The starting design was a nanobody modelled against a helix-turn-helix transcriptional regulator from Burkholderiaceae, with its three CDRs gathered around one target helix and the loop that follows it.

Target: MLSLSPTSSSSSAPDLAGANRHAARVPDRVSRAVERAVNFIDACFAEPISLSELAAVAELSISRFAVRFSAEIGVSPQQYVRLVRVRHAQRLLRRGMPPSIVAAEVGFFDQSHLCRHFKRVLGITPGEWLSTNG

Starting nanobody, numbered sequentially rather than by an antibody scheme: QVQLQESGGGLEQPGGSLRLSCATSGVTSSIAAVGWYRQAPGKQRELVATFSRFGYTRYADFVEGRFTISRDNAKNTVYLQMNGLRPEDTAVYYCHAMSRSRRTRKAYDYWGQGTQVTVSS

Predicted structure:
């Protein structure tokens, strides 16, 4: 069970670093291939993104892309997409947007999907997070 | 496509400021991000800053808080406010846009022609 751990997951950005555990979320010195993939994810996270699309953007095979991205970023490409989506969900929730609308806005299938991934990333549901942080 | 037109470059003294502008036109609804790259003589083109359509920004480490990227949606224009200029900031600055086709989901890159920024001692 997760901790609702305010200790292990910290605030708005840092737990991209939970997998990139030495703090920085996206190292400034990434290969050009990984830089393109990060830029694509940051720009397109609210839409479906496949691993094959990311590999094509990076101009690498899928297996080489996945290995290089994980080595340089510290998390898988798919986990990075989820972390970006959750980060933006937090911002929208603080602004009072209803969770069902937030889910659609950040690229989760529905509110249940948002809640599941939000809890996986932060340890608590959006409702719990808002009552504590909002 | 997407057309990009930069402006705002010029000559400045160390510590000075410039604001670069990038006007976007054409099929702008497909633009997922707009940003700035720079290329000094004899060097590779390098990222300076990006701004996604969702407001996510990212800066290169060498920016060190001196530059700010922003967007005016009414004018379809992205700005780079450059403060605290240093001689090593001398370069041609290029506007860049990434678009994503809804049909094929492929990403495409578009580049402006560049604007010169020169910081003299």

CDR1 sat over target Ala43, CDR2 reached from Asn39 to Glu47 and across to His88, and CDR3 covered Phe40 and nearby charged residues. All structures and outcomes here were computed rather than measured, and reflect how a structure prediction model rated each interface. Each mutant was built on the best design so far, the template, and compared with it.

Arg100→Pro replaced a CDR3 arginine that lay against target Phe40 and Cys44, formed salt bridges with Glu47 and Glu53, and hydrogen-bonded to the Pro48 backbone. The mutant ranked lower and could not be placed with confidence. Proline cannot make those polar contacts and may also have distorted the loop.

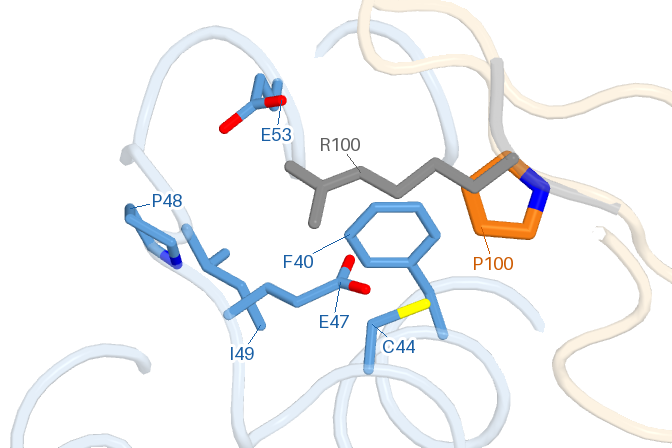
Arg100→Pro laid onto the template's pose near target Phe40, Glu47 and Glu53, with the old side chain gray, the new one orange and target residues blue. The close-ups each come from a single predicted structure, whose polar contacts are dashed; the text counts only contacts that most of the models share.

Arg53→Lys/Arg100→Phe changed the same arginine along with one in CDR2 that also paired with target Glu47. This ranked far lower. No reliable pose emerged, plausibly because phenylalanine cannot pair with the glutamates, though the lysine may have contributed.

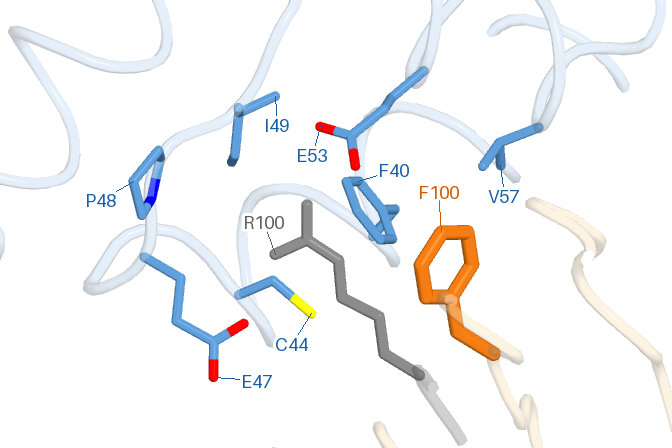
Arg100→Phe among target Phe40, Cys44, Glu47 and Glu53.

In CDR3, Arg105→Lys altered a salt bridge to target Glu53. The ranking was about the same, and the template stayed. The pose shifted and lysine only grazed Glu53, suggesting that this bridge was dispensable.

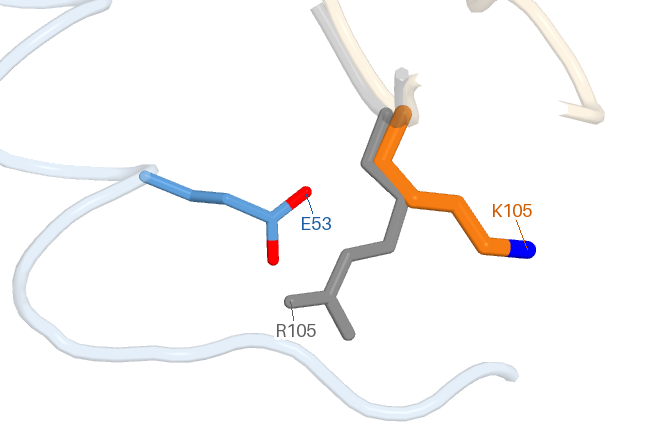
Arg105→Lys beside target Glu53.

Ser52→Arg/Tyr56→Phe changed a CDR2 serine that brushed target Asp42 and Ala43, and a tyrosine resting on Asp42 and His88. By the model, the mutant was far less likely to bind. Its placement was uncertain; crowding by arginine or loss of the tyrosine hydroxyl could have been responsible.

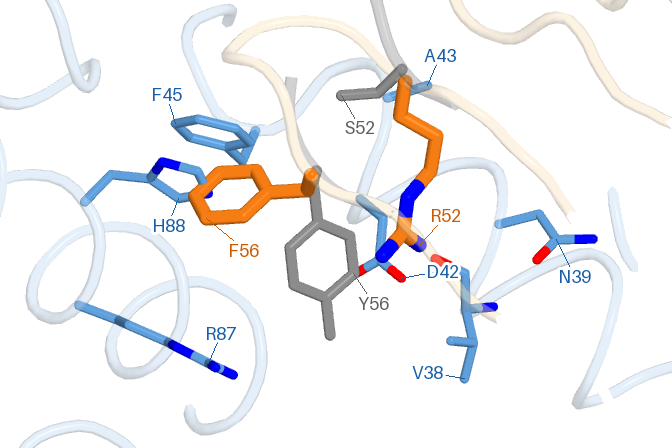
Ser52→Arg/Tyr56→Phe laid onto the template's pose near target Asp42, Ala43 and His88.

Tyr59→Arg replaced a CDR2 residue with no consistent target contact. The ranking hardly moved, and the substitution was not kept. Arginine only skimmed target Met1, probably too peripheral to matter, while binder Tyr56 gained a hydrogen bond to target His88.

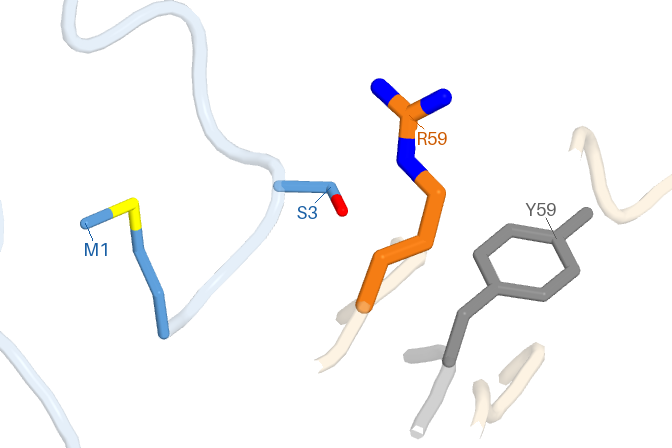
Tyr59→Arg near target Met1 and Ser3.

Arg58→Asp reversed the charge of a CDR2 residue that hydrogen-bonded to target Asn39 and formed a salt bridge with Asp42. It ranked far lower, with no dependable pose. Repulsion between the new carboxylate and Asp42 was a likely cause.

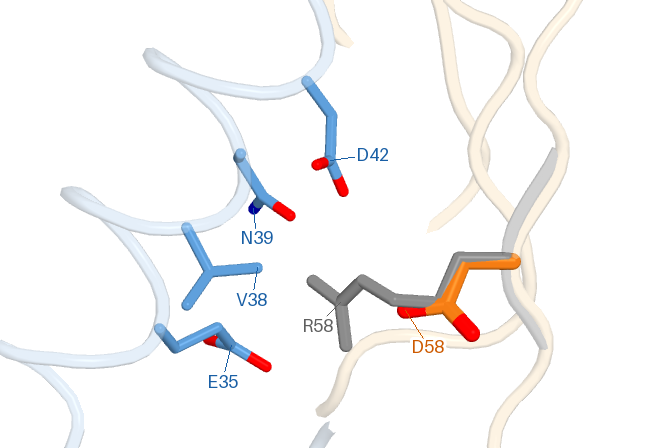
Arg58→Asp laid onto the template's pose near target Glu35, Asn39 and Asp42.

Arg53→Leu put a hydrophobic side chain in place of CDR2's salt bridge to target Glu47. The model judged binding far less likely and found no convincing placement. This acidic loop residue appeared to need its positive partner.

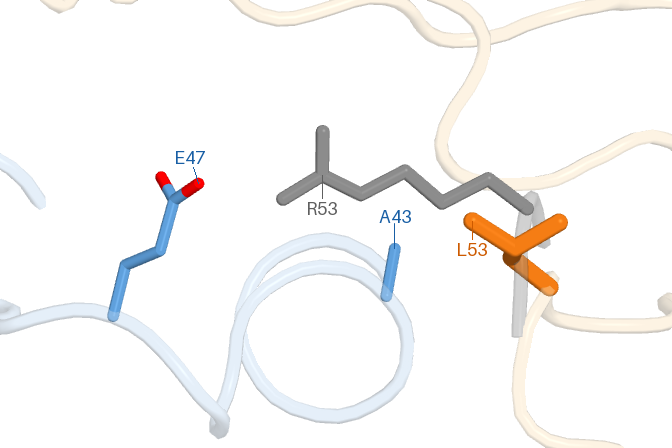
Arg53→Leu with target Ala43 and Glu47.

Ala32→Ile/Ser52→Thr enlarged a CDR1 alanine resting on target Ala43 and the serine that brushed Asp42 and Ala43. The mutant ranked higher and became the template. In a shifted pose, Ile32 covered target Phe40, Ala43 and Cys44, and Thr52 settled against Asp42 and Ala43. Binder Arg53 gained a hydrogen bond to the target's Ala43 backbone and Tyr56 one to His88, while Arg100 lost its bond to Pro48. Fuller packing around the helix probably helped, but neither substitution was tested alone.

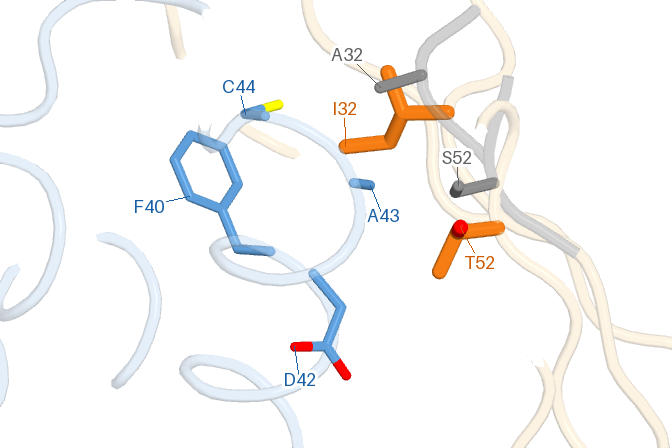
Ala32→Ile/Ser52→Thr against target Phe40, Asp42, Ala43 and Cys44.

Ala33→Leu extended the neighboring CDR1 residue, which had scarcely reached target Ala43. It ranked higher and was carried forward. Leucine lay against both Asn39 and Ala43 of the target, apparently filling space that alanine had left open.

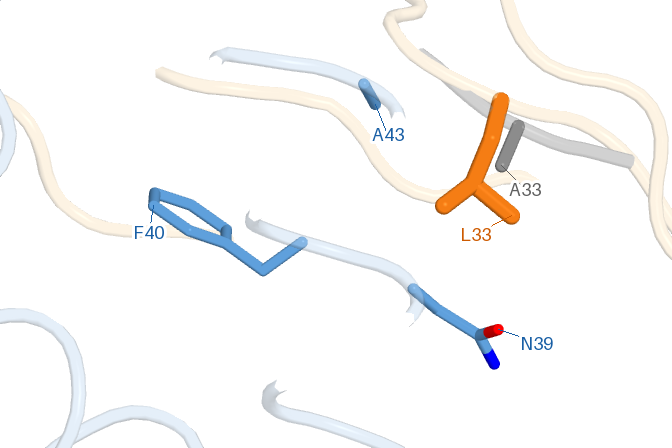
Ala33→Leu beside target Asn39, Phe40 and Ala43.

Thr52→Tyr/Arg100→Lys replaced the threonine on target Asp42 and Ala43, and the arginine that in this template engaged target Phe40, Glu47, Glu53 and, once more, the Pro48 backbone. The pair ranked lower. Tyrosine added a hydrogen bond to Asp42, but lysine kept only Phe40 and Glu47, and the shifted pose loosened CDR1's packing. Either lysine's shorter reach or tyrosine's bulk could explain the drop.

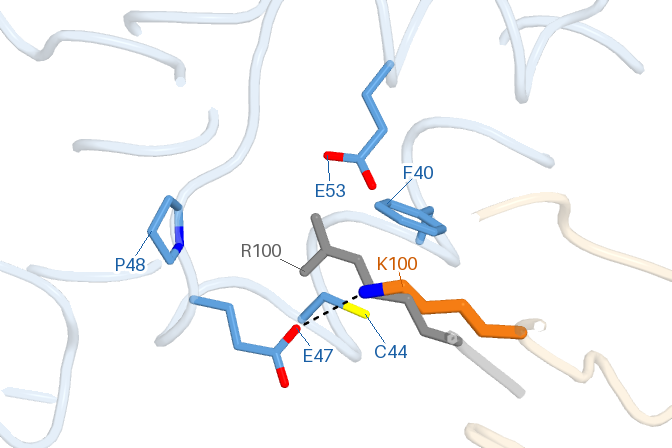
Arg100→Lys with target Phe40, Glu47, Pro48 and Glu53.

Leu33→Phe placed a ring where leucine met target Asn39 and Ala43. Binding was about as likely by the model, so leucine stayed. Phenylalanine kept both contacts, suggesting room for either hydrophobe. Elsewhere, binder Arg58 and Met98 reached target Leu4 and Val57, respectively, while binder Asp109 neared the like-charged target Glu59.

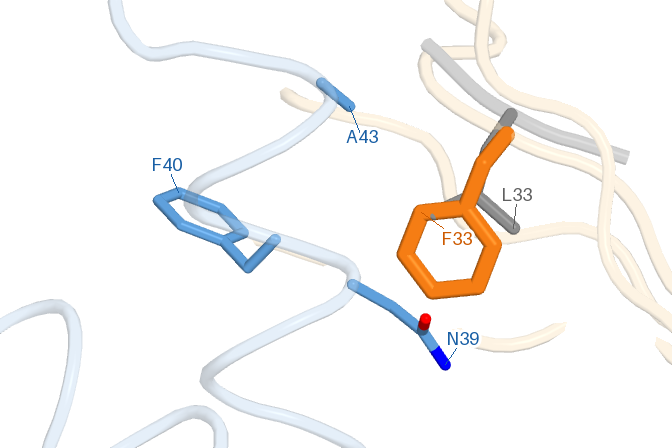
Leu33→Phe beside target Asn39, Phe40 and Ala43.

Tyr56→Asn/Arg105→Tyr removed a tyrosine that now lay against target Phe45, His88 and Arg91, hydrogen-bonding to the latter two, and an arginine bonded to target Glu53 and the Pro48 backbone. The mutant ranked far lower. It adopted a different pose, with Asn56 hydrogen-bonded to target Glu47 and Tyr105 just reaching target Ala56. Disturbing both loops may have undone the original fit.

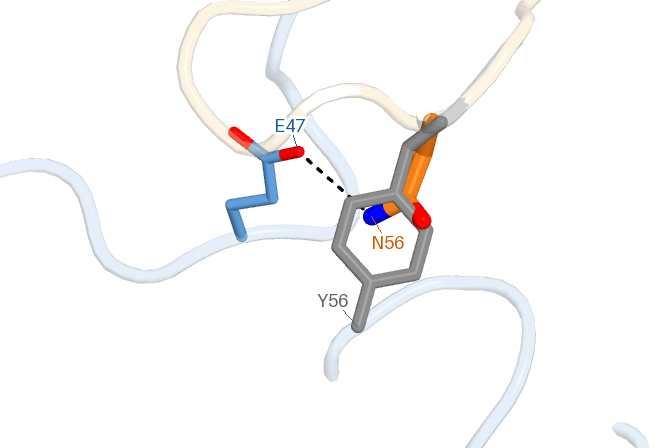
Tyr56→Asn near target Glu47, with the old binder laid onto the new pose.

Tyr56→Val exchanged that same ring, with its contacts to target Phe45, His88 and Arg91, for a small branched side chain. The ranking was essentially unchanged, and the template stayed. Valine made only glancing contact with target Asp42 and His88, so tyrosine's interactions seemed less important than they looked.

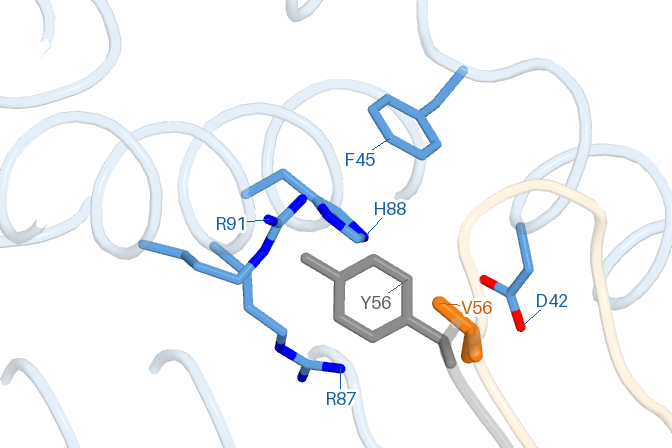
Tyr56→Val among target Asp42, Phe45, His88 and Arg91.

Leu33→Thr/Tyr56→Trp shortened the residue on target Asn39 and Ala43 and enlarged the ring by His88. This combination ranked far lower. Threonine hydrogen-bonded to the target's Asn39 backbone but lost leucine's packing, while tryptophan kept His88 and Arg91 but left Phe45. Lost hydrophobic contact, excess bulk or both may have been responsible.

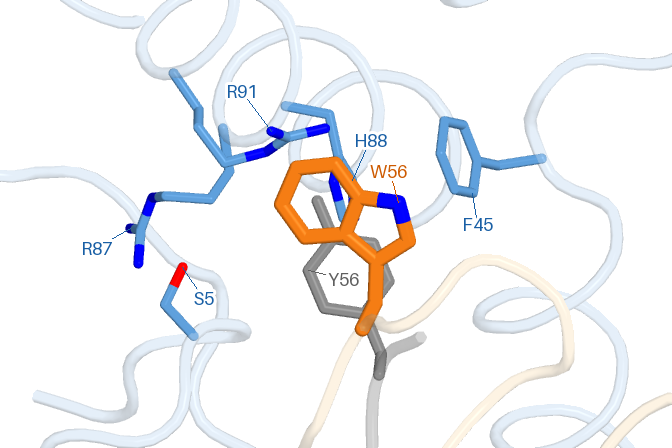
Tyr56→Trp near target Phe45, Arg87, His88 and Arg91.

Tyr56→Arg brought a positive charge to the site facing target Phe45, His88 and Arg91. The model found it far less likely to bind. The nanobody sat differently, with the arginine just grazing target Glu47, perhaps because target Arg91 repelled it.

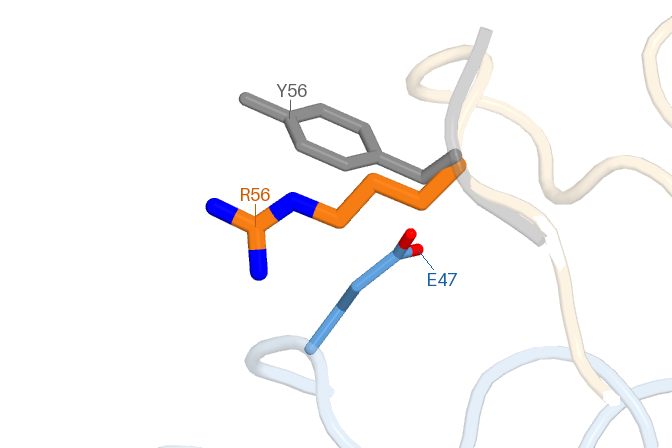
Tyr56→Arg near target Glu47, with the old binder laid onto the new pose.

Ile32→Trp enlarged the CDR1 residue covering target Phe40, Ala43 and Cys44. It ranked far lower. Tryptophan kept Ala43 and Cys44 but lost Phe40, and binder Arg53 lost its hydrogen bond to the Ala43 backbone. The ring was probably too large to sit closely.

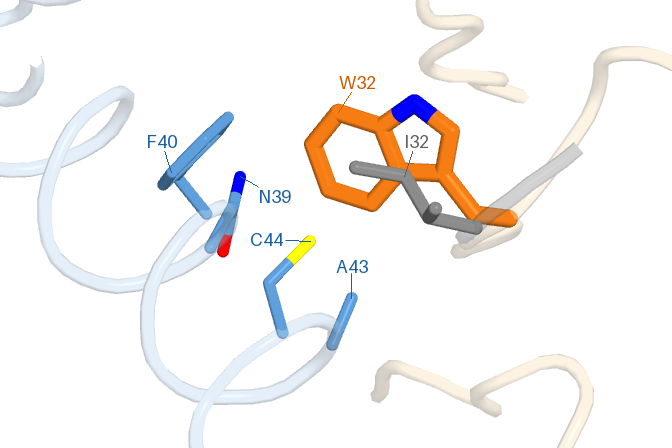
Ile32→Trp against target Phe40, Ala43 and Cys44.

Arg100→Pro recurred on the current template, where arginine engaged target Phe40, Glu47, Pro48 and Glu53. This time it ranked far lower. Proline scarcely met Phe40, the pose shifted, and binder Tyr56 came away from target Phe45. Better packing elsewhere apparently could not make up for this substitution.

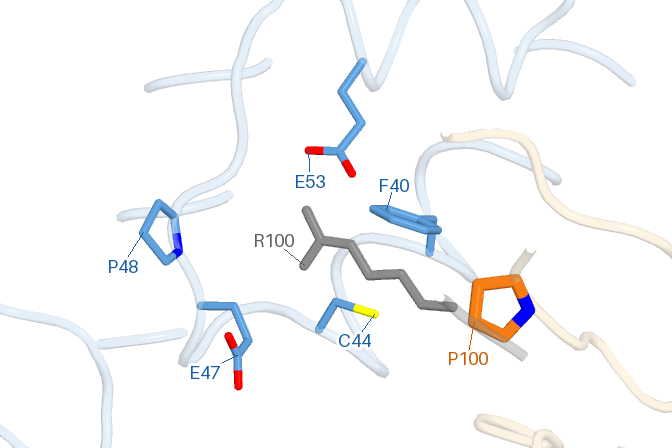
Arg100→Pro with target Phe40, Glu47, Pro48 and Glu53.

The best design carried Ala32→Ile/Ala33→Leu/Ser52→Thr. It ranked far higher than the start, and its predicted interface was moderately confident.

Final nanobody: QVQLQESGGGLEQPGGSLRLSCATSGVTSSIILVGWYRQAPGKQRELVATFTRFGYTRYADFVEGRFTISRDNAKNTVYLQMNGLRPEDTAVYYCHAMSRSRRTRKAYDYWGQGTQVTVSS

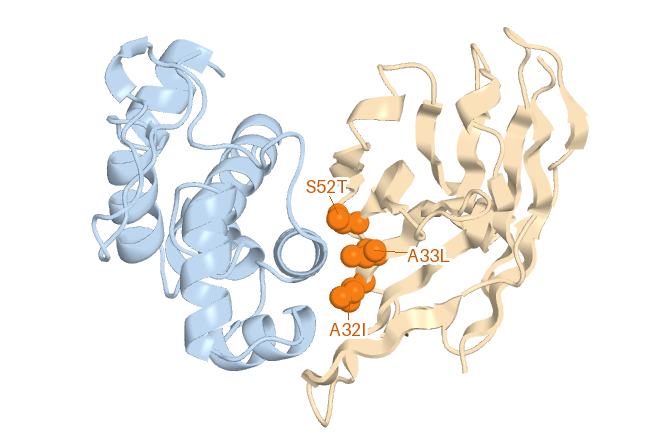
The final complex, with the target pale blue, the binder pale orange and side chains that differ from the start as orange spheres.

The predictions favored close packing around target Phe40 and Ala43, flanked by positive charges facing the acidic residues. On the binder, that meant leucine or phenylalanine at 33, and isoleucine at 32 together with threonine at 52. They also favored arginine at 53 for target Glu47, at 58 near Asn39 and Asp42, and at 100 to span Glu47 and Glu53. Binder positions 59 and 105 tolerated arginine and lysine, respectively, and 56 accepted tyrosine or valine. The model argued against tryptophan at 32, leucine at 53, arginine at 56, aspartate at 58 and proline at 100. Large residues at 52 also fared poorly, although they were only tested alongside other substitutions.